# Side-chain recognition in a minibinder for a FlgN family protein

The target is a FlgN family protein from *Desulfotomaculum nigrificans*.

Target sequence: MEQLEHLYTIKKEKIEKILKLTIQQKLAIESQDVEQLHNLLAERQTVMDEVDGLNGEIGRLERSGLSSAMAESIRIFKREIDTLWQQIVVLDEQNKAALNRQFLEVKRKIIGLKNSKTVQQAYFPNRQQNFGYFVDNKK

Starting binder sequence: MKKKRKKQLEEALQEAREALELAKEIKESGDLNDDDNKIIKQLVILVIWVPYSFYQDYQKEKNEDDDEKEER

The two are predicted to dock like this:
């Protein structure tokens, strides 16, 4: 009864935290701070798992029945949570698109790095010292 | 919708696989400076999270699950 409203209060607070983390992820992507992004994504996943647990507990309590007064209060919580979730989804889609573009850019840098290393290996094929240079095509 | 999400996930996984092969080749060269290692670290983190973000979309929050669909 009041326990159900308490669970919804906690759920709303955790979803607000998810929104905050999603905004911080946007900033980390924009600044190309992939280490911060990793920490934020891991933290957001932890909070999302906690919400999943709450959903299970809430579902059990809702199946046992609601009075008209409780049903109205729960409807209000659901509307507020849905509004937060809509904001999260929009930001998350934007973040995913930005993250994919950053991934492709880093992949391009890796290709350039590989090409640079290939030229170095061809020019200095042995471990450390060459003792002069020489044209490889010769013969 | 689910087909589109699955295709996006499969493409992200393929891009990640190709990127990891490139990174592995560069690491096996053994001649990496600090800037090179920074780029590789960025890649490693991104190959974990980019496909995972598409996987989360595919599983997605189906919290709006079956009950609402049956009602419509």
């Amino acid at each position: 009864m009041e326990q159900l409203e308490h669970l919804y209060t906690i759920k709303k607070e955790k979803i607000e935290k998810i929104l905050k983390l999603t905004i911080q992820q946007k900033l980390a992507i924009e600044s190309q701070d992939v280490e911060q992004l990793h920490n934020l994504l891991a933290e957001r996943q932890t909070v999302m798992d906690e919400v999943d647990g709450l959903n299970g507990e809430i579902g059990r309590l809702e199946r046992s029945g609601l009075s008209s007064a409780m049903a109205e209060s729960i409807r209000i919580f659901k509307r507020e949570i849905d509004t937060l979730w809509q904001q999260i989804v929009v930001l998350d889609e934007q973040n995913k698109a930005a993250l994919n573009r950053q991934f492709l850019e880093v992949k391009r840098k890796i290709i350039g790095l590989k090409n640079s290393k290939t030229v170095q290996q061809a020019y200095f094929p042995n471990r450390q010292q060459n003792f002069g240079y020489f044209v490889d095509n010769k013969k | 919708m689910k087909k589109k999400r699955k295709k996006q996930l499969e493409e992200a996984l393929q891009e990640a696989r190709e990127a990891l092969e490139l990174a592995k080749e560069i690491k096996e060269s053994g001649d990496l400076n600090d800037d090179d290692n920074k780029i590789i670290k960025q890649l490693v983190i991104l190959v974990i999270w980019v496909p995972y973000s598409f996987y989360q979309d595919y599983q997605k929050e189906k919290n709006e699950d079956d009950d609402e669909k049956e009602e419509r």

All structures and binding effects described here are computed predictions, not measurements.

## 1. Binder positions 39 and 45

The variant with I to L at position 39 and I to V at position 45 should bind more tightly than the starting design. L39 keeps its packing against target K109 and I110 and also reaches V106, while the shorter V45 leaves target E35 and H38 but retains V34. Leucine's branch, farther from the backbone, may fit better, although neither mutation is tested alone. This variant becomes the reference, the best design so far.

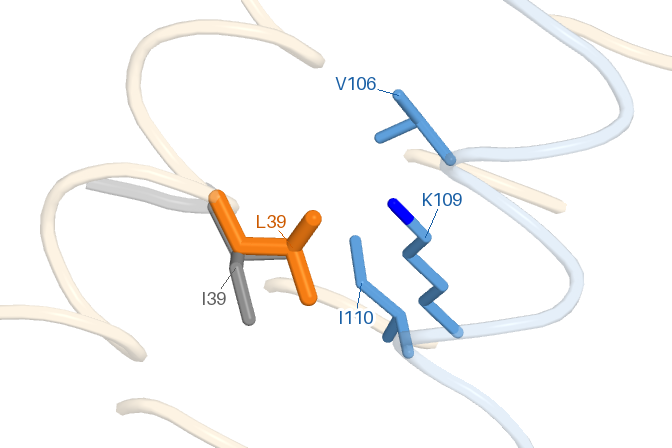
I to L at position 39 beside target V106, K109 and I110, with the old side chain gray, the new one orange and target residues blue. The close-ups each come from a single predicted structure, whose polar contacts are dashed; some don't hold up in repeat predictions, and the text doesn't count them.

## 2. Binder positions 15 and 59

With E to D at position 15 and Q to R at position 59, predicted binding is essentially untouched. The shorter acid still lies against target F103 and forms a salt bridge with K107. Neither residue at position 59 makes a steady contact. The reference stands.

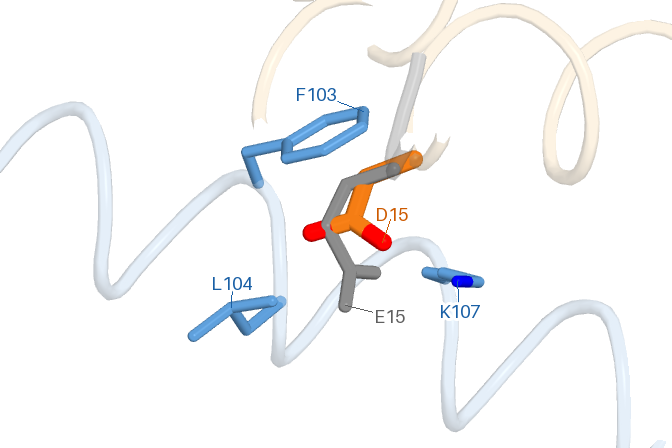
E to D at position 15, with target F103, L104 and K107.

## 3. Binder position 54

Next to the reference, the variant with F to V at position 54 is predicted to bind worse. F54 only grazes target N100, yet with valine the complex cannot be placed confidently. So marginal a contact does not explain the loss, and F54 stays.

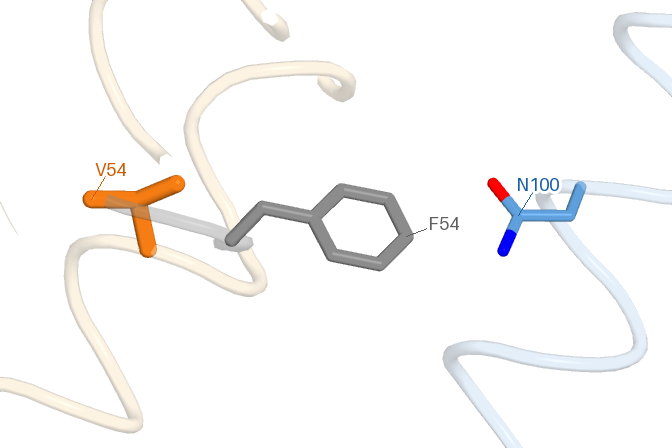
F to V at position 54, with target N100.

## 4. Binder position 68

Introduced into the binder, E to R at position 68 conserves the predicted affinity. Neither side chain at this loop position engages the target steadily, which probably explains why charge reversal matters so little. The mutation is not kept.

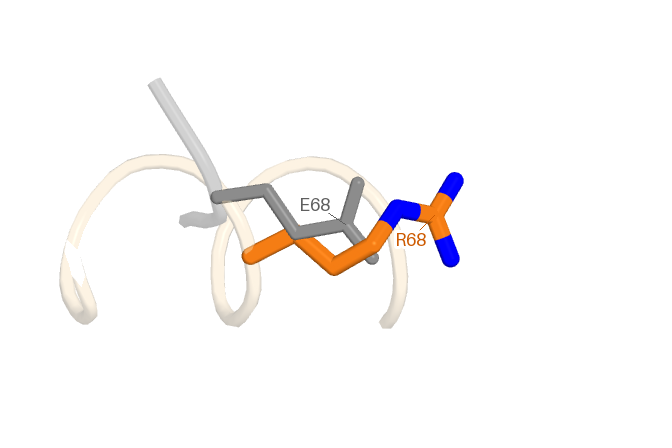
E to R at position 68, with no target residue close enough to draw.

## 5. Binder position 29

The model suggests that S to M at position 29 leaves affinity higher than before. Serine scarcely reaches target K117, whereas methionine lies against K117, T118 and Q121 and makes a backbone hydrogen bond to Q121. Binder G30 gains a backbone hydrogen bond to K117. The longer side chain appears to extend the interface from the first helix, and M29 joins the reference.

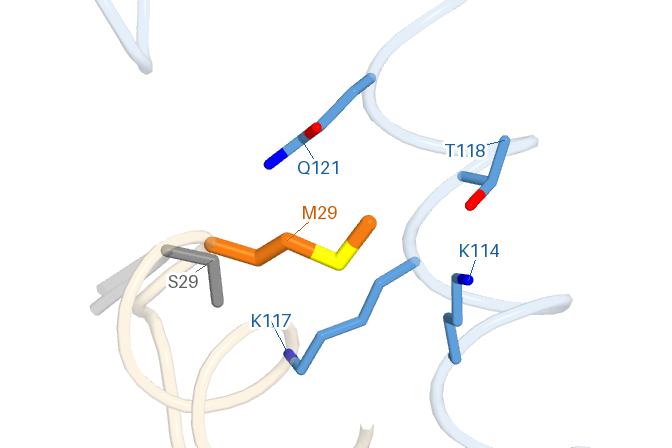
S to M at position 29, with target K114, K117, T118 and Q121.

## 6. Binder position 49

W to L at position 49 is likely detrimental to binding. Tryptophan hydrogen-bonds to target H38 and covers H38, L41 and A42. Leucine settles against V34, L37 and H38 instead, and the binder shifts. Losing the broad ring and its hydrogen bond plausibly costs more than the new packing returns in this setting. The reference is unchanged.

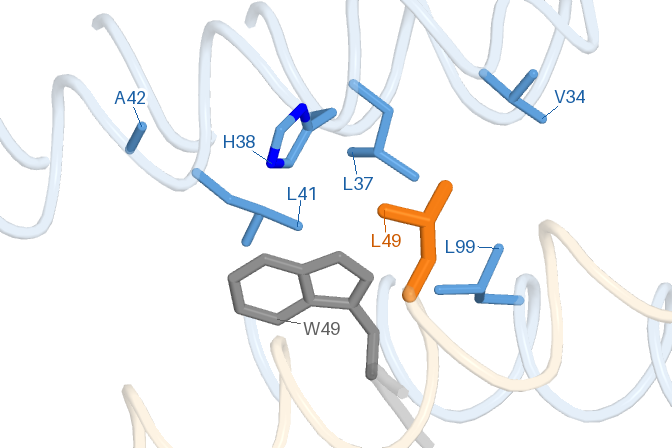
W to L at position 49, with target V34, L37, H38, L41 and A42.

## 7. Binder positions 49, 53 and 59

The variant combining W to L at position 49, S to V at position 53 and Q to R at position 59 should bind more tightly than the reference. L49 sits as in variant 6. Where serine meets only target K96, V53 adds L41 and L99, and R59 now forms a salt bridge with target D49.

Valine may cover hydrophobic surface that the departing tryptophan exposes, notably L41, though its share cannot be separated from arginine's. A mutation unfavorable alone can thus belong to a favorable combination. All three are carried forward.

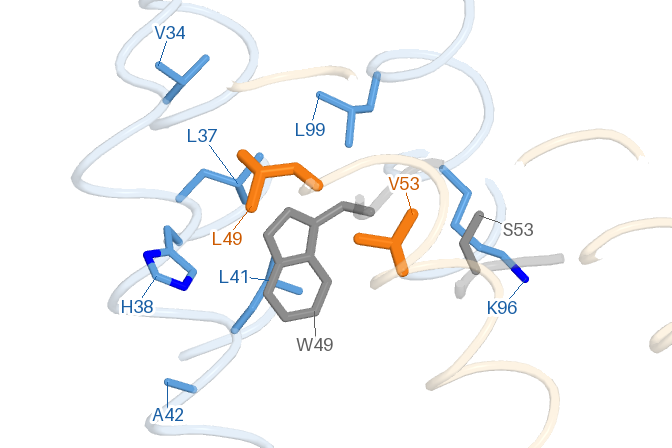
W to L at position 49 and S to V at position 53, with target V34, L37, H38, L41, K96 and L99.

## 8. Binder positions 39 and 59

If L to I at position 39 and R to Y at position 59 were made, binding would probably be severely compromised. I39 gives up target V106, and the uncharged tyrosine only brushes Q45 and D49, forfeiting the salt bridge. Either loss could contribute, and both mutations are dropped.

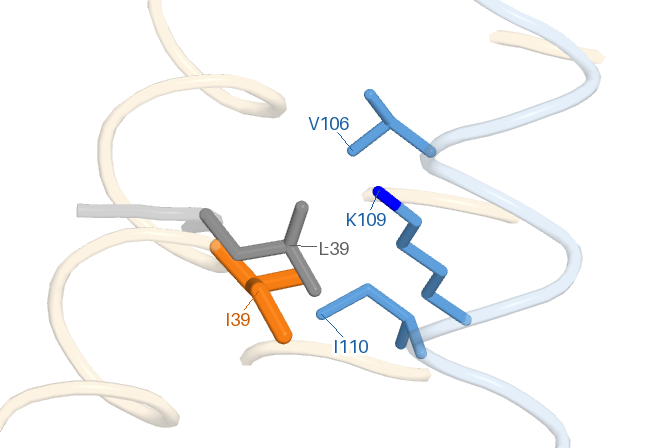
L to I at position 39, with target V106, K109 and I110.

## 9. Binder positions 47 and 64

Next to the reference, the variant with V to I at position 47 and E to M at position 64 is predicted to bind far better. I47 rests on target F103, as valine does. At position 64, a hydrogen bond to target W85 gives way to packing against W85 and V89, a nonpolar patch that seems better suited to methionine than to a carboxylate. Binder Q8 also gains a hydrogen bond to target K96. The pair enters the reference.

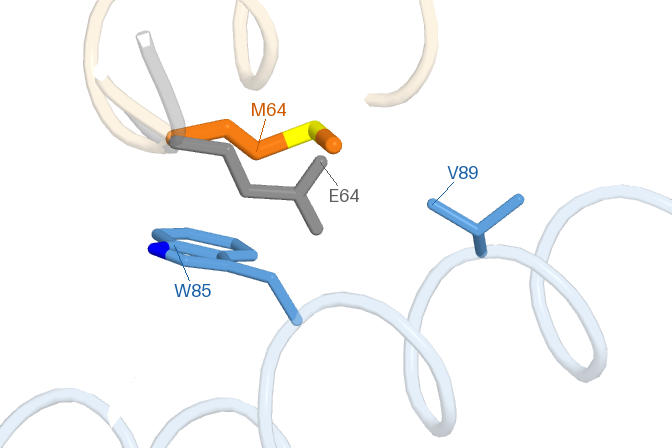
E to M at position 64, with target W85 and V89 and the old binder laid onto the new pose.

## 10. Binder positions 39, 53 and 63

Together, L to M at position 39, V to W at position 53 and N to Y at position 63 greatly compromise the predicted affinity. W53 extends to target I29, L37, D92 and N95, with a hydrogen bond to D92. However, M39 loses target V106, and Y63 lacks asparagine's packing on V51 and its hydrogen bond to the M48 backbone. Broader contact at one position does not guarantee a better overall fit. None is kept.

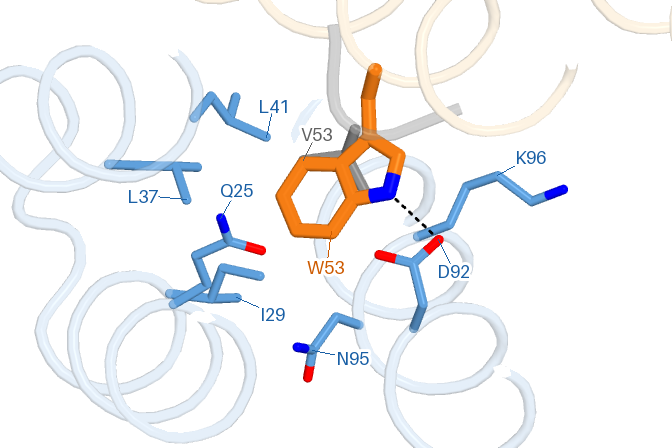
V to W at position 53, with target I29, L37, L41, D92, N95 and K96.

## 11. Binder positions 43, 54 and 57

The model suggests that L to V at position 43, F to Y at position 54 and D to L at position 57 leave affinity far lower than before. V43 falls short of target F103 and K107, while Y54 lies against K96 much as phenylalanine now does. L57 removes a negative charge near target D92 and E93 but sacrifices the salt bridge with K96. Lost packing and charge pairing may outweigh the relieved repulsion. The reference stands.

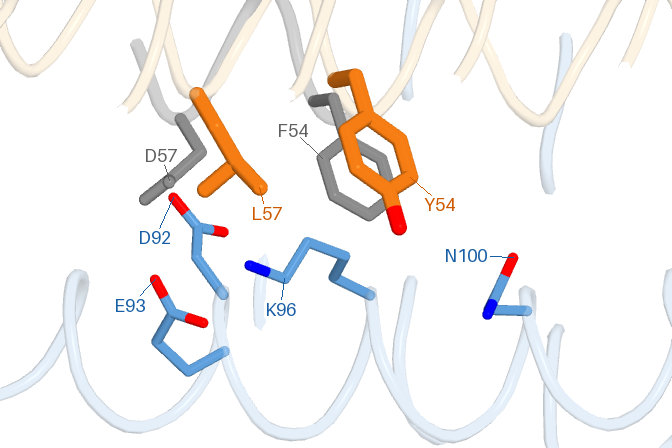
D to L at position 57 and F to Y at position 54, with target D92, E93, K96 and N100.

## 12. Binder positions 22 and 40

L to I at position 22 with I to M at position 40 is likely very detrimental to binding. I22 keeps target I110 and I111 and adds K114, and M40 packs more fully on I110, so the local contacts do not explain the result. Elsewhere, binder Q8 and G30 lose their hydrogen bonds to target K96 and K117, hinting at altered seating. Neither mutation is retained.

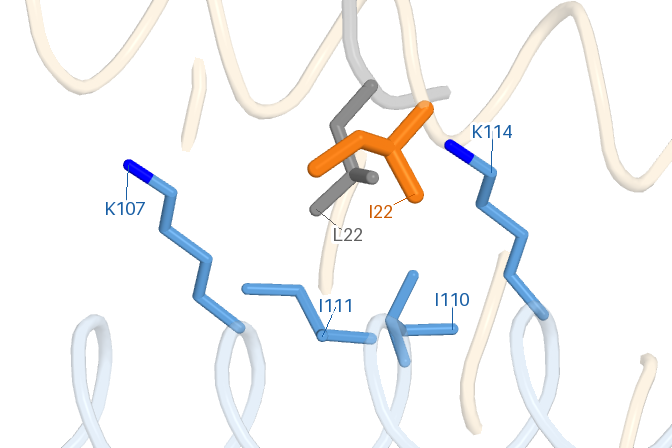
L to I at position 22, with target K107, I110, I111 and K114.

## 13. Binder position 19

The variant with A to R at position 19 should bind far less tightly than the reference. Alanine tucks against target F103 and K107, while arginine yields no reliable arrangement of the complex. A long, positive side chain probably finds too little room here and may repel the lysine. A19 stays.

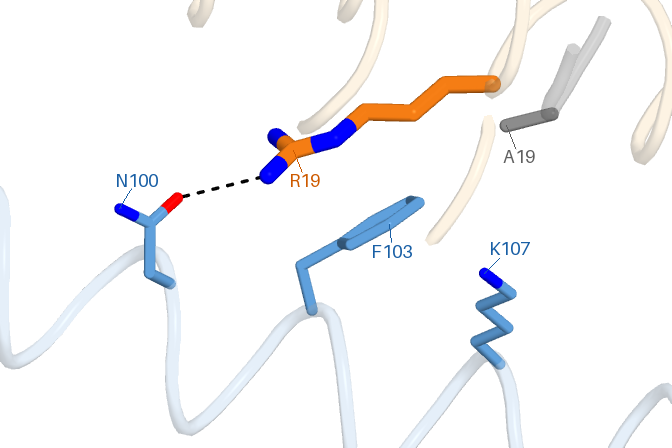
A to R at position 19, with target N100, F103 and K107.

## 14. Binder positions 52 and 54

If Y to I at position 52 and F to L at position 54 were made, binding would probably be greatly compromised. I52 still packs on target L41 but cannot reproduce tyrosine's hydrogen bond to its backbone. L54 hardly reaches target K96, echoing the poor result for a smaller side chain in variant 3. Both aromatic residues remain in the reference.

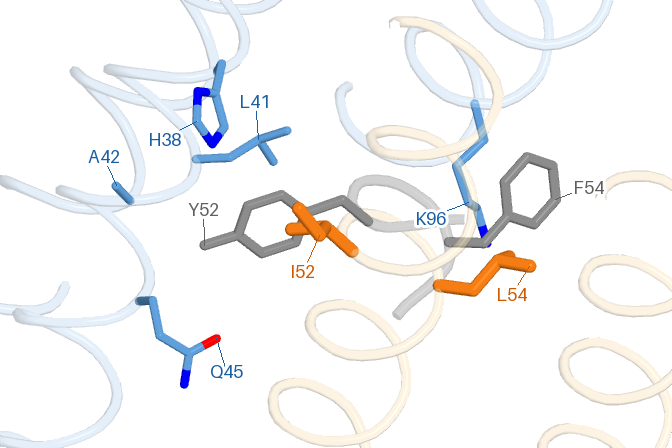
Y to I at position 52 and F to L at position 54, with target H38, L41, A42, Q45 and K96.

## 15. Binder positions 25, 49 and 53

Next to the reference, the variant with E to M at position 25, L to H at position 49 and V to A at position 53 is predicted to bind far worse. M25 replaces a salt bridge to target K114 with packing. The more polar H49 leaves target V34 and L37 for L41, and A53 withdraws from L41 and L99. Thinner hydrophobic coverage and the missing charge pair are both plausible causes. All three are discarded.

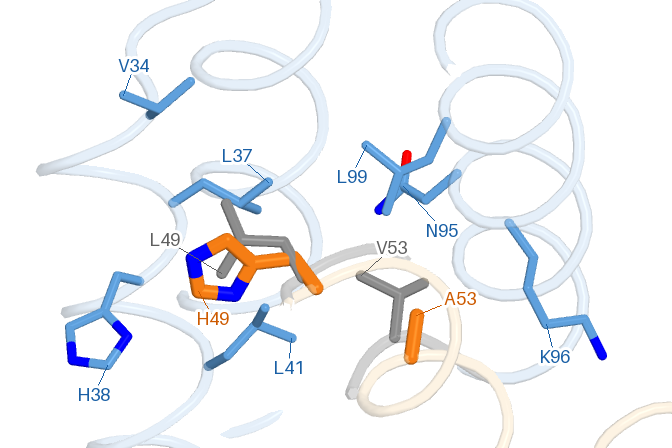
L to H at position 49 and V to A at position 53, with target V34, L37, H38, L41, K96 and L99.

## 16. Binder positions 26 and 47

Introduced together, I to A at position 26 and I to V at position 47 roughly conserve the predicted affinity. I26 spans target I110, L113, K114 and K117, whereas alanine merely skims I110. V47 keeps target F103. New contacts elsewhere, including a salt bridge from binder K62 to target D52, may compensate. Even a well-packed side chain can be dispensable, though the reference stays as it is.

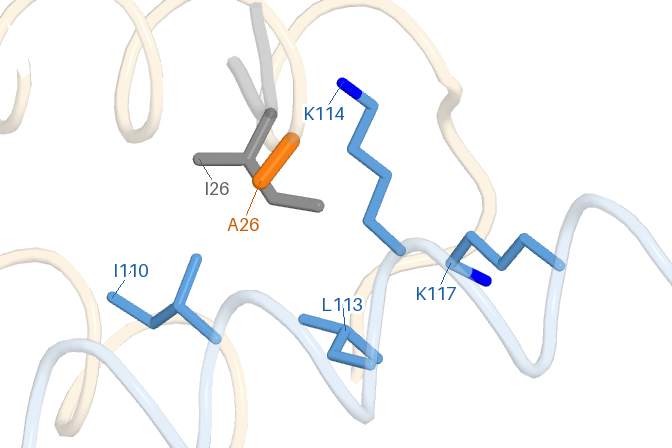
I to A at position 26, with target I110, L113, K114 and K117.

## 17. Binder positions 53 and 59

The model suggests that V to S at position 53 and R to Y at position 59 leave affinity far lower than before. Serine abandons target L41 and L99. R59, which in this reference lies on target M48 and pairs with D49 and D52, gives way to a tyrosine resting on V89. The losses resemble those in variants 8 and 15, and neither mutation is kept.

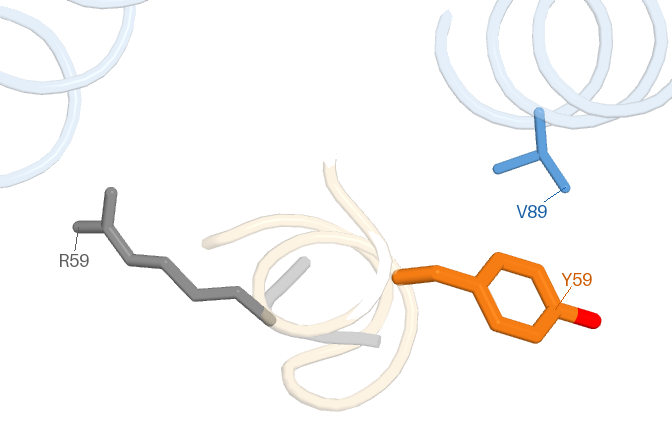
R to Y at position 59, with target V89 and the old binder laid onto the new pose.

## 18. Binder positions 40, 49 and 52

The combination of I to L at position 40, L to F at position 49 and Y to L at position 52 is likely neutral for binding. Position 40 remains peripheral to target I110, and F49 adds target L41 to leucine's contacts. L52 retains L41 without the backbone hydrogen bond, while binder Q56 gains hydrogen bonds to target Q25 and R44. Tyrosine thus appears replaceable in this context. The reference is retained.

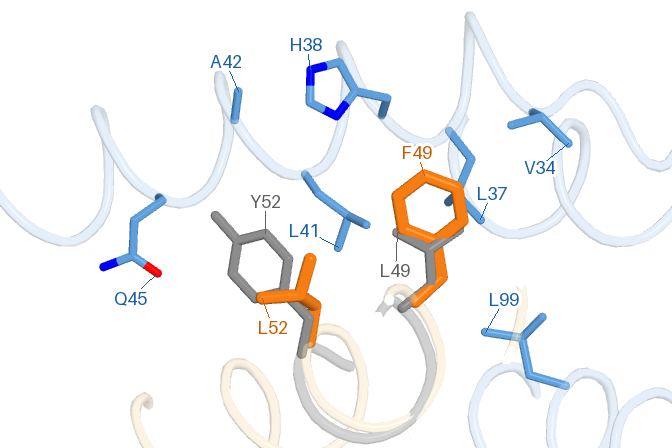
L to F at position 49 and Y to L at position 52, with target V34, L37, H38, L41, A42 and Q45.

## What the predictions favor

The best design is variant 9, which has a confidently modelled interface and is predicted to bind far better than the starting design. It carries the new residues M29, L39, V45, I47, L49, V53, R59 and M64.

Final binder sequence: MKKKRKKQLEEALQEAREALELAKEIKEMGDLNDDDNKLIKQLVVLIILVPYVFYQDYRKEKNMDDDEKEER

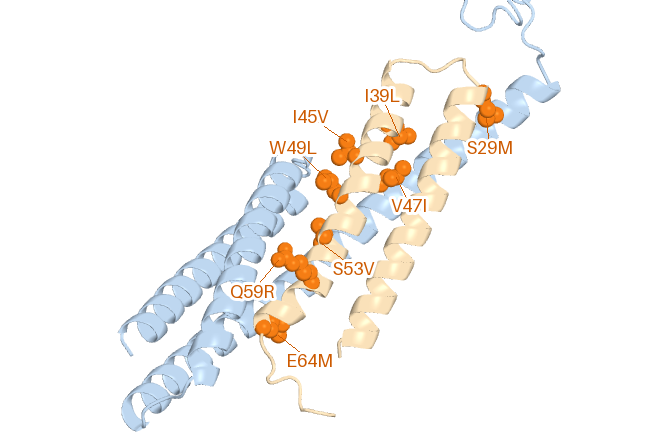
The final complex, with the target pale blue, the binder pale orange and side chains that differ from the start as orange spheres.

The predictions favor hydrophobic coverage along the binder's second helix. Binder L39, L43, L46, V50 and either I or V at position 47 cover target L99, F103, V106 and I110. Leucine or phenylalanine at position 49 meets target V34, L37 and H38, with a medium-sized valine at position 53 against L41 and L99. Methionines at positions 29 and 64 reach toward target K117 and W85 at opposite ends. Of these choices, only M29 is supported by a single mutation.

Complementary polar residues accompany this packing: binder E15, E25 and D57 face target K107, K114 and K96, binder R59 faces target D49 and D52, and binder N63 bonds to the target M48 backbone.

The predictions argue most directly against arginine in place of the small A19 and valine in place of the aromatic F54. Evidence from combined mutations also discourages replacing L22, L39 or L43, putting a very small or very large residue at position 53, and giving up the charges at positions 25, 57 and 59.